Mutating a minibinder against a Ralstonia transmembrane protein

The target was a transmembrane protein from Ralstonia, or possibly one domain of it, with this sequence: MNISKTTGKKSVFFAIAATLALMASQAKSQTITGVDLTGQNDTQGCVRFFVNGHHYDVSAGQSTKVLYVASGSTFMASVFPSSGVCGGTATRNVWYTTNSVTHQTWLIR

The starting design was a 90-residue minibinder: YDREYRRYQRELRRFFRRRNGRGFRFREDDDGQITFTTTRQLMRRVLQDLQQMLQRIQRQQNRGRQNRRTQRVIQRIRGLINLLRQGLAR

In silico complex, binder last:
């Protein structure tokens, strides 16, 4: 009977309990999959990855790894002209959409 | 500093073990991929609880003496928090 516990069996007095269990099963569960994303900067400039509301400045030729990034999400990165500093005006922006591969690399060239 | 690292790992494992089974499920496969299957209401509660765990662990760490293994646990908890936030934003 108690609506706060879907596994409770004490509430089997009435058809109402069975109906409430069916209605509770209509409360939508969502599945969220977390993957590891490596941002690889294969440009000659600094890259700023914007992932999960944070940014990661990655020098030319370097990479960074971000744990538990939601699969199926789109993120942006900005490419800067200077190799060691993500400063000034970005030369371009690029986007990447994560997939269900557990360890995936976002390569920017 | 393996003792503190192992304590925090056990605490994190226990955290999810105690919560799995009531419309909330956390799973991690052998390859390290994780999933949360949950209602939004339970997701918010778990997020709040996990944030409280992180704050407690961070208060226990001395600022001048960083433990690399303990920092990995903290980063893992932050990653799990961020993943739950992404789910709530959908």
């Amino acid at each position: 009977m108690n609506i706060s516990k879907t596994t409770g069996k004490k509430s089997v007095f009435f058809a109402i309990a069975a109906t409430l269990a069916l209605m509770a099963s209509q409360a939508k569960s969502q599945t969220i999959t977390g993957v590891d994303l490596t941002g690889q900067n294969d440009t000659q400039g600094c890259v700023r990855f914007f992932v999960n509301g944070h940014h990661y400045d990655v020098s030319a030729g370097q990479s960074t790894k971000v744990l538990y990034v939601a699969s199926g999400s789109t993120f942006m990165a900005s490419v800067f002209p200077s190799s060691g500093v993500c400063g000034g005006t970005a030369t371009r922006n690029v986007w990447y959409t994560t997939n269900s591969v557990t360890h995936q690399t976002w390569l920017i060239r | 500093y393996d003792r503190e690292y192992r304590r925090y790992q056990r605490e994190l494992r226990r955290f999810f073990r105690r919560r799995n089974g009531r419309g909330f499920r956390f799973r991690e496969d052998d390859d390290g991929q994780i999933t949360f299957t949950t209602t939004r209401q339970l997701m918010r509660r778990v997020l709040q609880d996990l944030q409280q765990m992180l704050q407690r662990i961070q208060r226990q760490q001395n600022r001048g003496r960083q433990n690399r293994r303990t920092q990995r646990v903290i980063q893992r908890i932050r990653g799990l928090i961020n993943l739950l936030r992404q789910g709530l934003a959908r």

The site centered on an edge strand of the target, Q30 to V35. The binder's second strand lay alongside it, with I34, F36 and T38 making backbone hydrogen bonds to target G34, I32 and Q30. At one end, binder D31 and Q33 reached the target's S100 to H103 stretch. The binder's third helix covered the neighboring surface, including target Y68, A70 and N52. All structures and binding changes described here were predicted by computer, and none was measured.

The first candidate combined Q33R and I34Q in the binder's pairing strand, and predicted binding was reduced. The arginine kept a hydrogen bond to target T102 but lost the one to the S100 backbone. Glutamine at 34 preserved the strand pairing and replaced nonpolar contact with target Y68 by hydrogen bonds. These new polar contacts apparently did not make up for what was lost, and the starting design remained the best so far.

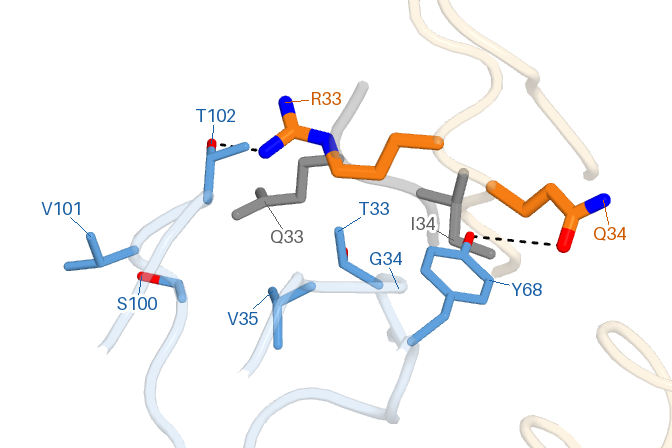
Binder Q33R and I34Q near target T33, G34, Y68, S100 and T102, with old side chains in gray, new ones in orange and target residues in blue. In every panel, a dashed line is a polar contact in that particular model; some don't hold up in repeat predictions, and the text doesn't count them.

N82L with G87I, both in the third helix, lowered predicted affinity sharply. Binder N82 had only grazed target N52 and H54, and G87 had done the same at Q30 and I32. The variant could not be placed reliably on the target, so there were no new contacts to show which hydrophobic replacement was responsible.

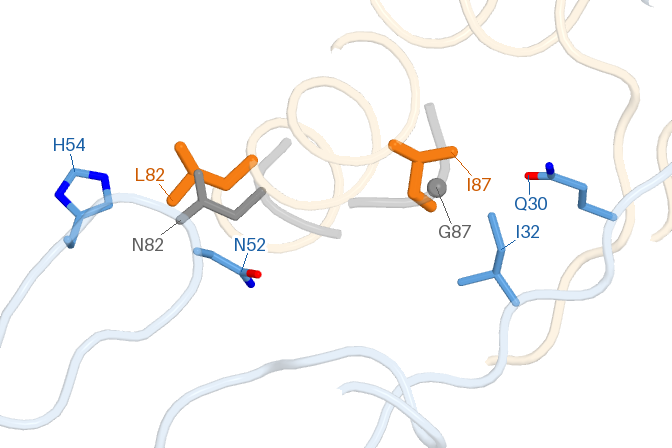
Binder G87I and N82L with target Q30, I32, N52 and H54.

D31T and L83E together also greatly reduced predicted binding, and the binding mode became uncertain. Binder D31 had hydrogen-bonded to target T102 and H103, while L83 had nestled among target I32, T33, G34, Y68 and A70. A glutamate in that largely nonpolar spot would have to shed water with no positive partner, a plausible cost, though the change at 31 may have contributed.

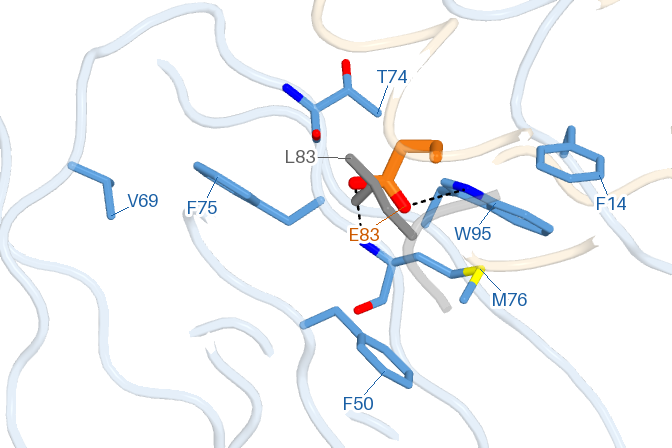
Binder L83E, with target residues including F50, V69, F75 and W95.

With T38V and R40K, predicted affinity was much lower. Valine kept the backbone hydrogen bond from binder position 38 to target Q30, and the lysine, in the second helix, lay closer against Q30 than the arginine had. No contact was lost, so the contacts did not explain the drop.

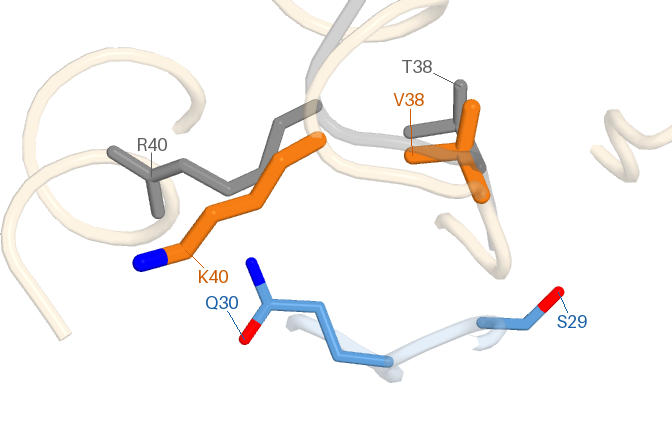
Binder T38V and R40K beside target S29 and Q30.

The next candidate carried E28A and L83D, and predicted binding fell steeply. No dependable complex emerged. Binder E28, in the first strand, had been only at the fringe of target Y68, which made the short, charged aspartate in the leucine's nonpolar seat the likelier cause.

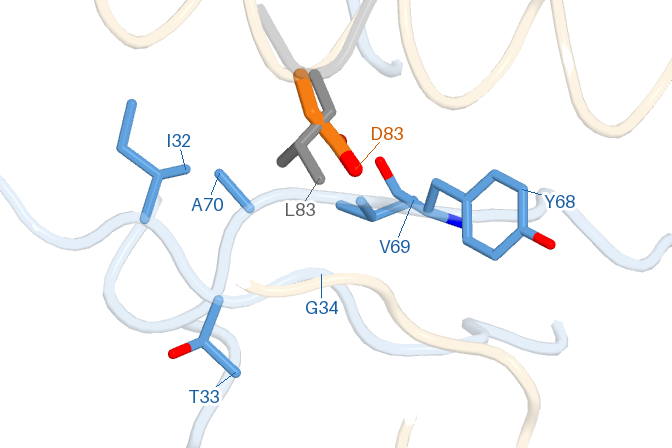
Binder L83D, overlaid on the earlier design's pose, among target I32, G34, Y68 and A70.

L83W alone reduced predicted binding severely, again leaving the binder's position unresolved. This time the loss belonged to position 83. Tryptophan is hydrophobic, but its broad, rigid rings probably could not fit where leucine had sat between target I32 and Y68.

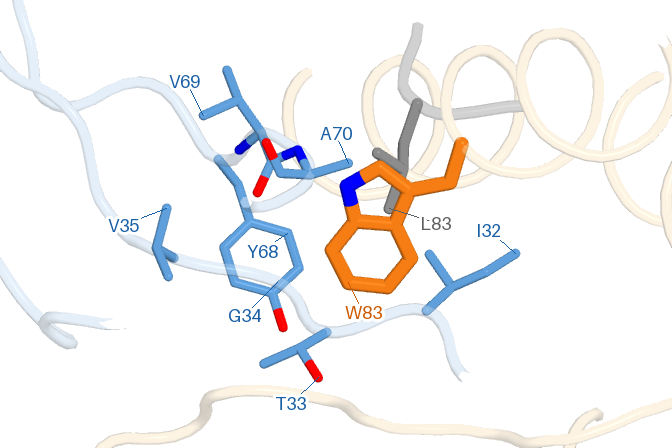
Binder L83W with target I32, G34, Y68 and A70.

G87M, one helical turn further on, gave much lower predicted affinity. Methionine reached target Q30, T31 and I32, while binder Q86 lost its contact with target N52 and A70, including a hydrogen bond to the A70 backbone. Accommodating the new side chain may have shifted the end of the helix.

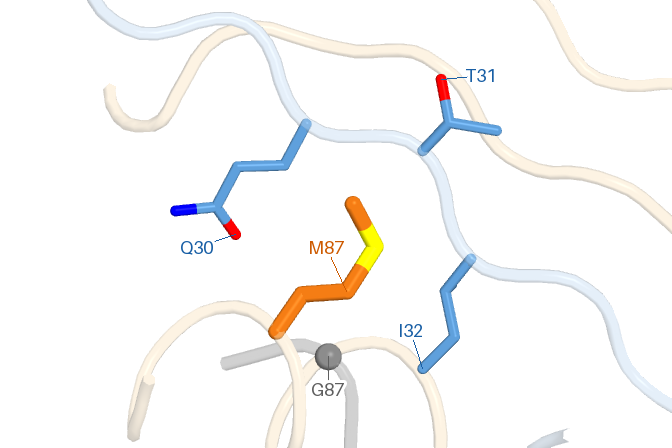
Binder G87M against target Q30, T31 and I32.

Q33R returned, now with I34L, and predicted binding was strongly reduced. Here the arginine kept the hydrogen bond to the target S100 backbone and lost the one to T102, so in neither candidate did it match glutamine. Leucine still touched target Y68, but its side chain no longer rested on G34. It also lacks isoleucine's branch at the beta carbon, a feature that favors strands. Either mutation could have mattered.

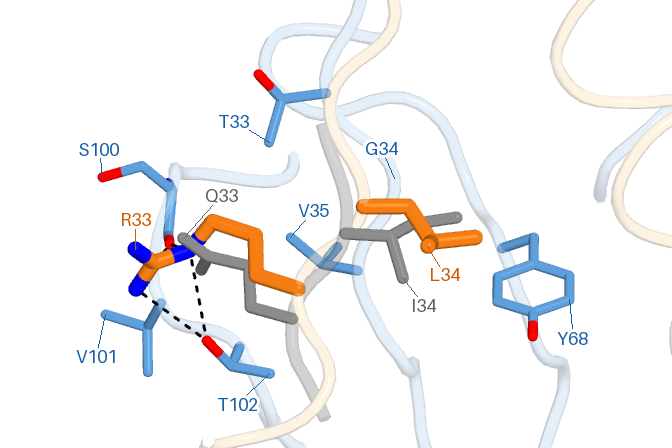
Binder Q33R and I34L near target T33, G34, Y68, S100 and T102.

The loop mutations D31F and R90M lowered predicted affinity by a wide margin. Phenylalanine gave up the aspartate's hydrogen bonds to target T102 and H103, and methionine lost the arginine's bond to the target S71 backbone. Neither made close contact in return, and binder R76 and L80 came away from target Y68. Hydrophobic side chains seemed poorly suited to at least one of these polar margins.

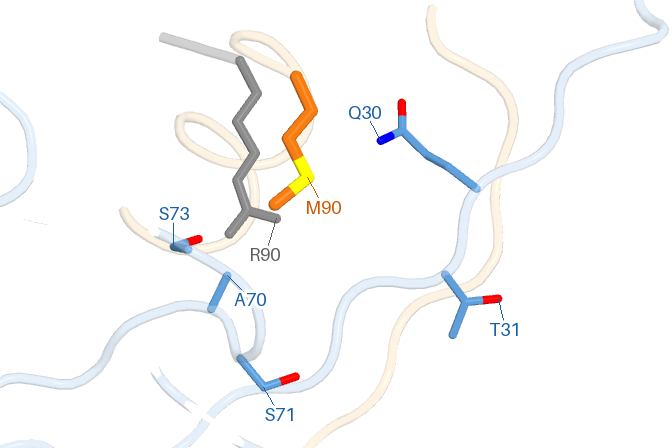
Binder R90M near target Q30, A70, S71 and S73.

F36Y with L83R caused another large fall in predicted binding, with no trustworthy placement of the binder. Binder F36 had contributed through its backbone pairing with target I32, which tyrosine could in principle keep. The long, charged arginine was the more likely problem, since every replacement of L83 had been accompanied by the same uncertainty.

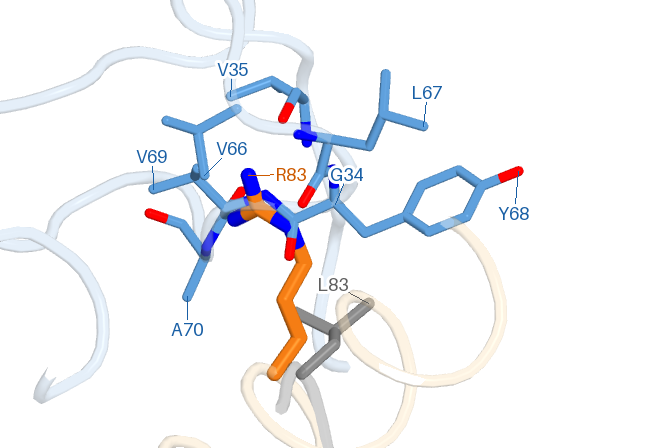
Binder L83R, overlaid on the earlier design's pose, near target G34, Y68, V69 and A70.

T38A improved predicted binding and became the best design so far. Alanine kept the backbone hydrogen bond to target Q30 and added no contact, so the contacts left the gain unexplained. One possibility, consistent with the earlier valine candidate, is that this end of the strand settles more easily with a small, unbranched side chain.

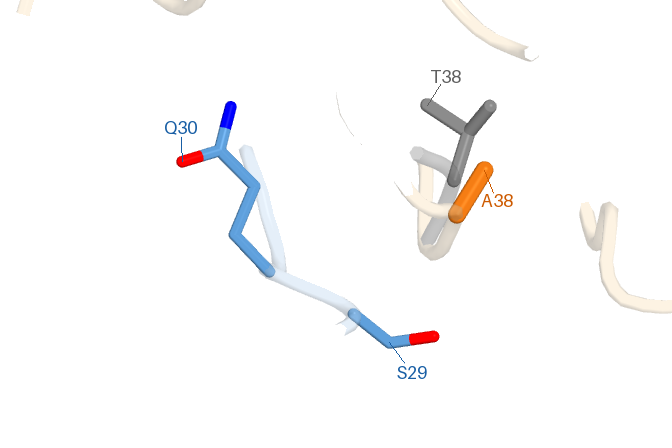
Binder T38A beside target S29 and Q30.

On the T38A background, D30E and G87Y gave far lower predicted affinity. Neither acidic residue at binder position 30 held a lasting contact with the target. The tyrosine lay against target I32 and binder N82 gained a hydrogen bond to target H54, but binder R90 lost its bond to the S71 backbone.

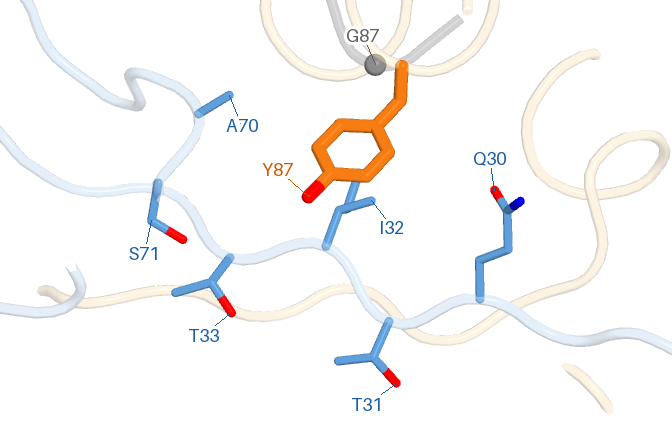
Binder G87Y near target Q30, I32, A70 and S71.

G87Y without D30E also reduced predicted binding markedly, showing that the tyrosine was enough to cause such a loss. It hydrogen-bonded to target Q30 and touched both Q30 and I32. However, binder L83 lost contact with I32, and R90 again let go of S71. The large ring may have crowded its neighbors.

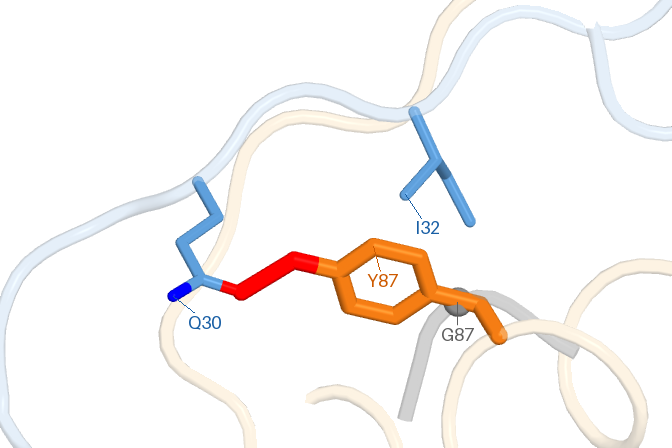
Binder G87Y with target Q30 and I32.

For I34V with G87H, predicted affinity was higher, and both mutations joined T38A in the best design so far. Valine kept the beta branch and the strand pairing, and it touched target G34 as well as Y68, whereas isoleucine in the T38A design had rested only on Y68. Histidine hydrogen-bonded to target Q30 and leaned on Q30 and I32, much as tyrosine had, but binder L83 kept its contact with I32. Binder N82 bonded to target H54 and R90 lost S71, as in the tyrosine candidates, so those shifts alone did not account for the result. A compact polar ring may have fitted better at 87, although the credit could not be divided between the mutations.

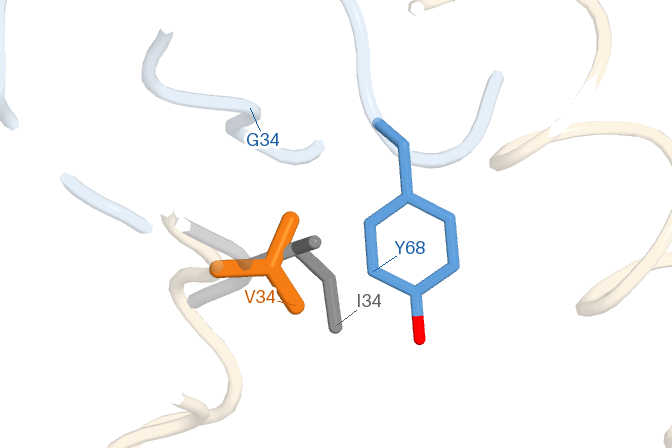
Binder I34V next to target G34 and Y68.

L80I, in the third helix, reduced predicted binding and was dropped. Both side chains touched target Y68. Binder E28 gained a hydrogen bond to that tyrosine, while binder T35 lost contact with target T33. These shifts offered no clear explanation, but beta branching is less favorable in a helix, and isoleucine may have met the ring less snugly.

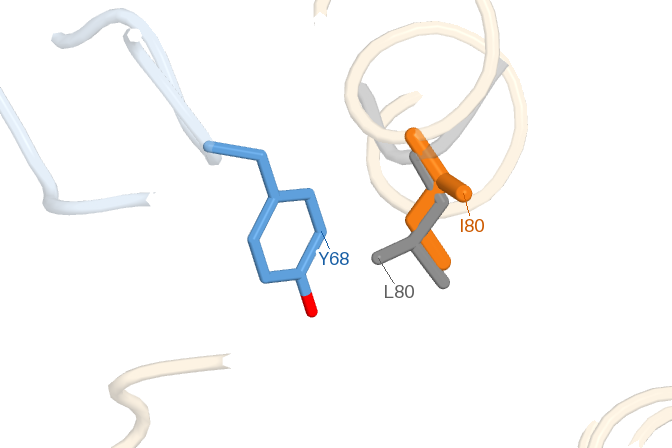
Binder L80I against target Y68.

N82G together with H87Y lowered predicted affinity. Glycine, which also tends to loosen helices, removed the hydrogen bond from binder position 82 to target H54 and most of the contact with N52. Tyrosine reproduced the histidine's contacts, but binder L83 again lost target I32, and binder R40 and M43 lost Q30. This fitted the idea of crowding at 87, without separating it from the effect of the glycine.

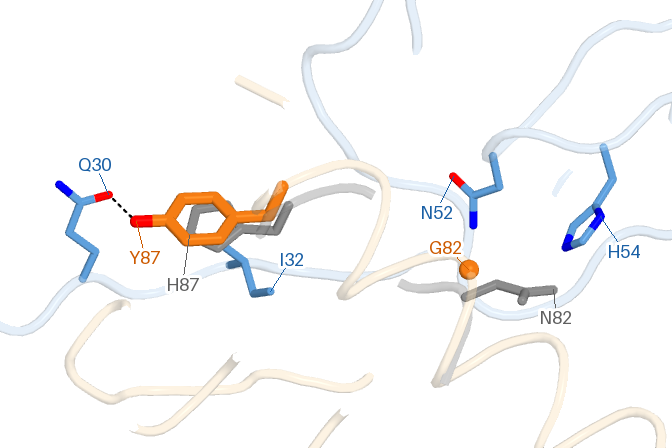
Binder H87Y and N82G with target Q30, I32, N52 and H54.

Predicted binding for G32L with Q33F, at the start of the pairing strand, was greatly reduced. Leucine reached target D36 and H103, and phenylalanine covered target T33 to V35 and T102. Yet the glutamine's hydrogen bonds to target S100 and T102 were gone, and binder D31 lost its backbone bond to H103. Added nonpolar contact appeared to be a poor substitute for this polar network, and losing glycine's flexibility may also have hurt.

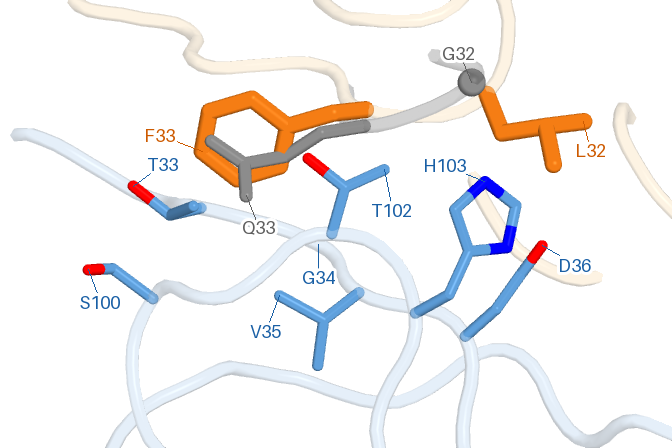
Binder Q33F and G32L near target T33, V35, D36, S100, T102 and H103.

D30E by itself left predicted binding essentially unchanged, and it was not kept. This binder loop position had no persistent target contact before or after, so lengthening its side chain while keeping the charge had little to act on.

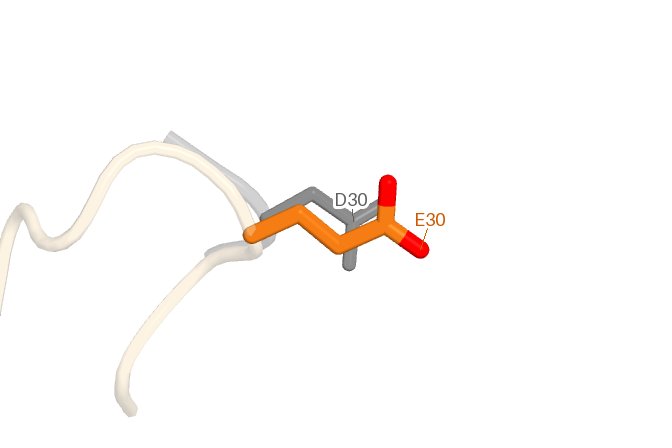
Binder D30E, with no target residue near enough to be drawn.

F36I and Q86H improved predicted binding, and both were retained. Isoleucine kept the backbone pairing and side-chain contact with target I32, using a beta-branched shape well suited to a strand. At binder position 86, glutamine had by then been touching only target N52, whereas histidine also met the aromatic ring of F75. Binder E28 now lay against target Y68 and hydrogen-bonded to it, while binder V34 and T35 gave up side-chain contact with target G34 and T33. Neither mutation was tested alone, so either or both may have supplied the gain.

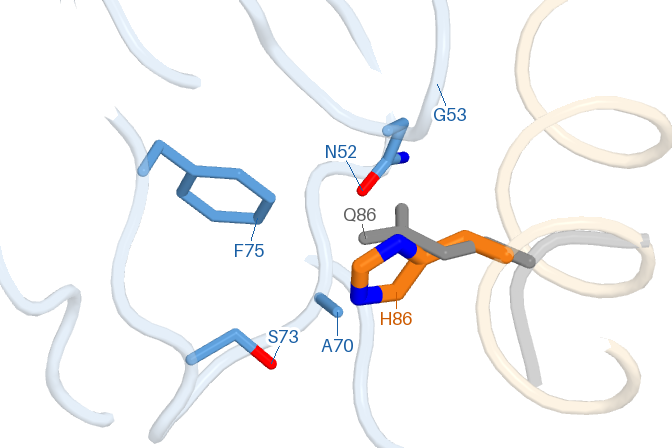
Binder Q86H near target N52, A70, S73 and F75.

This candidate was the best overall. With I34V, F36I, T38A, Q86H and G87H, it had a confidently modelled interface and much higher predicted affinity than the starting design. Its sequence was: YDREYRRYQRELRRFFRRRNGRGFRFREDDDGQVTITATRQLMRRVLQDLQQMLQRIQRQQNRGRQNRRTQRVIQRIRGLINLLRHHLAR

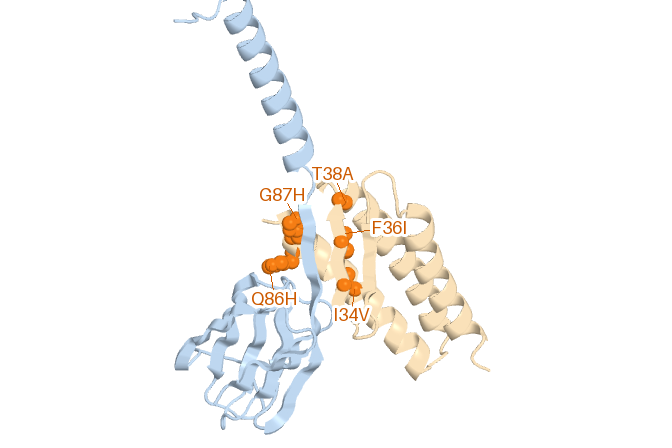
The final complex, with the target in pale blue, the binder in pale orange and the side chains that differ from the start as orange spheres.

For this target, the predictions favored a binder strand paired with target Q30, I32 and G34, carrying a small alanine at 38 and beta-branched hydrophobic residues at 36 and 34. Over the nonpolar patch formed by target I32, Y68 and A70, they favored leucine at binder position 83, with another leucine at 80 against Y68. Around that core they favored polar side chains: binder D31 and Q33 for the target's S100 to H103 stretch, N82 for H54, and histidines at 86, toward N52 and F75, and at 87, toward Q30 and I32. The clearest preferences came from single mutations, for A38, L80 and L83, while the others rested on pairs.

The predictions argued against charge or extra bulk at 83, methionine or tyrosine at 87, and trading the hydrogen bonds of 31 and 33 for hydrophobic contact. A new contact often accompanied lower predicted affinity, so each one was best judged alongside what its neighbors lost.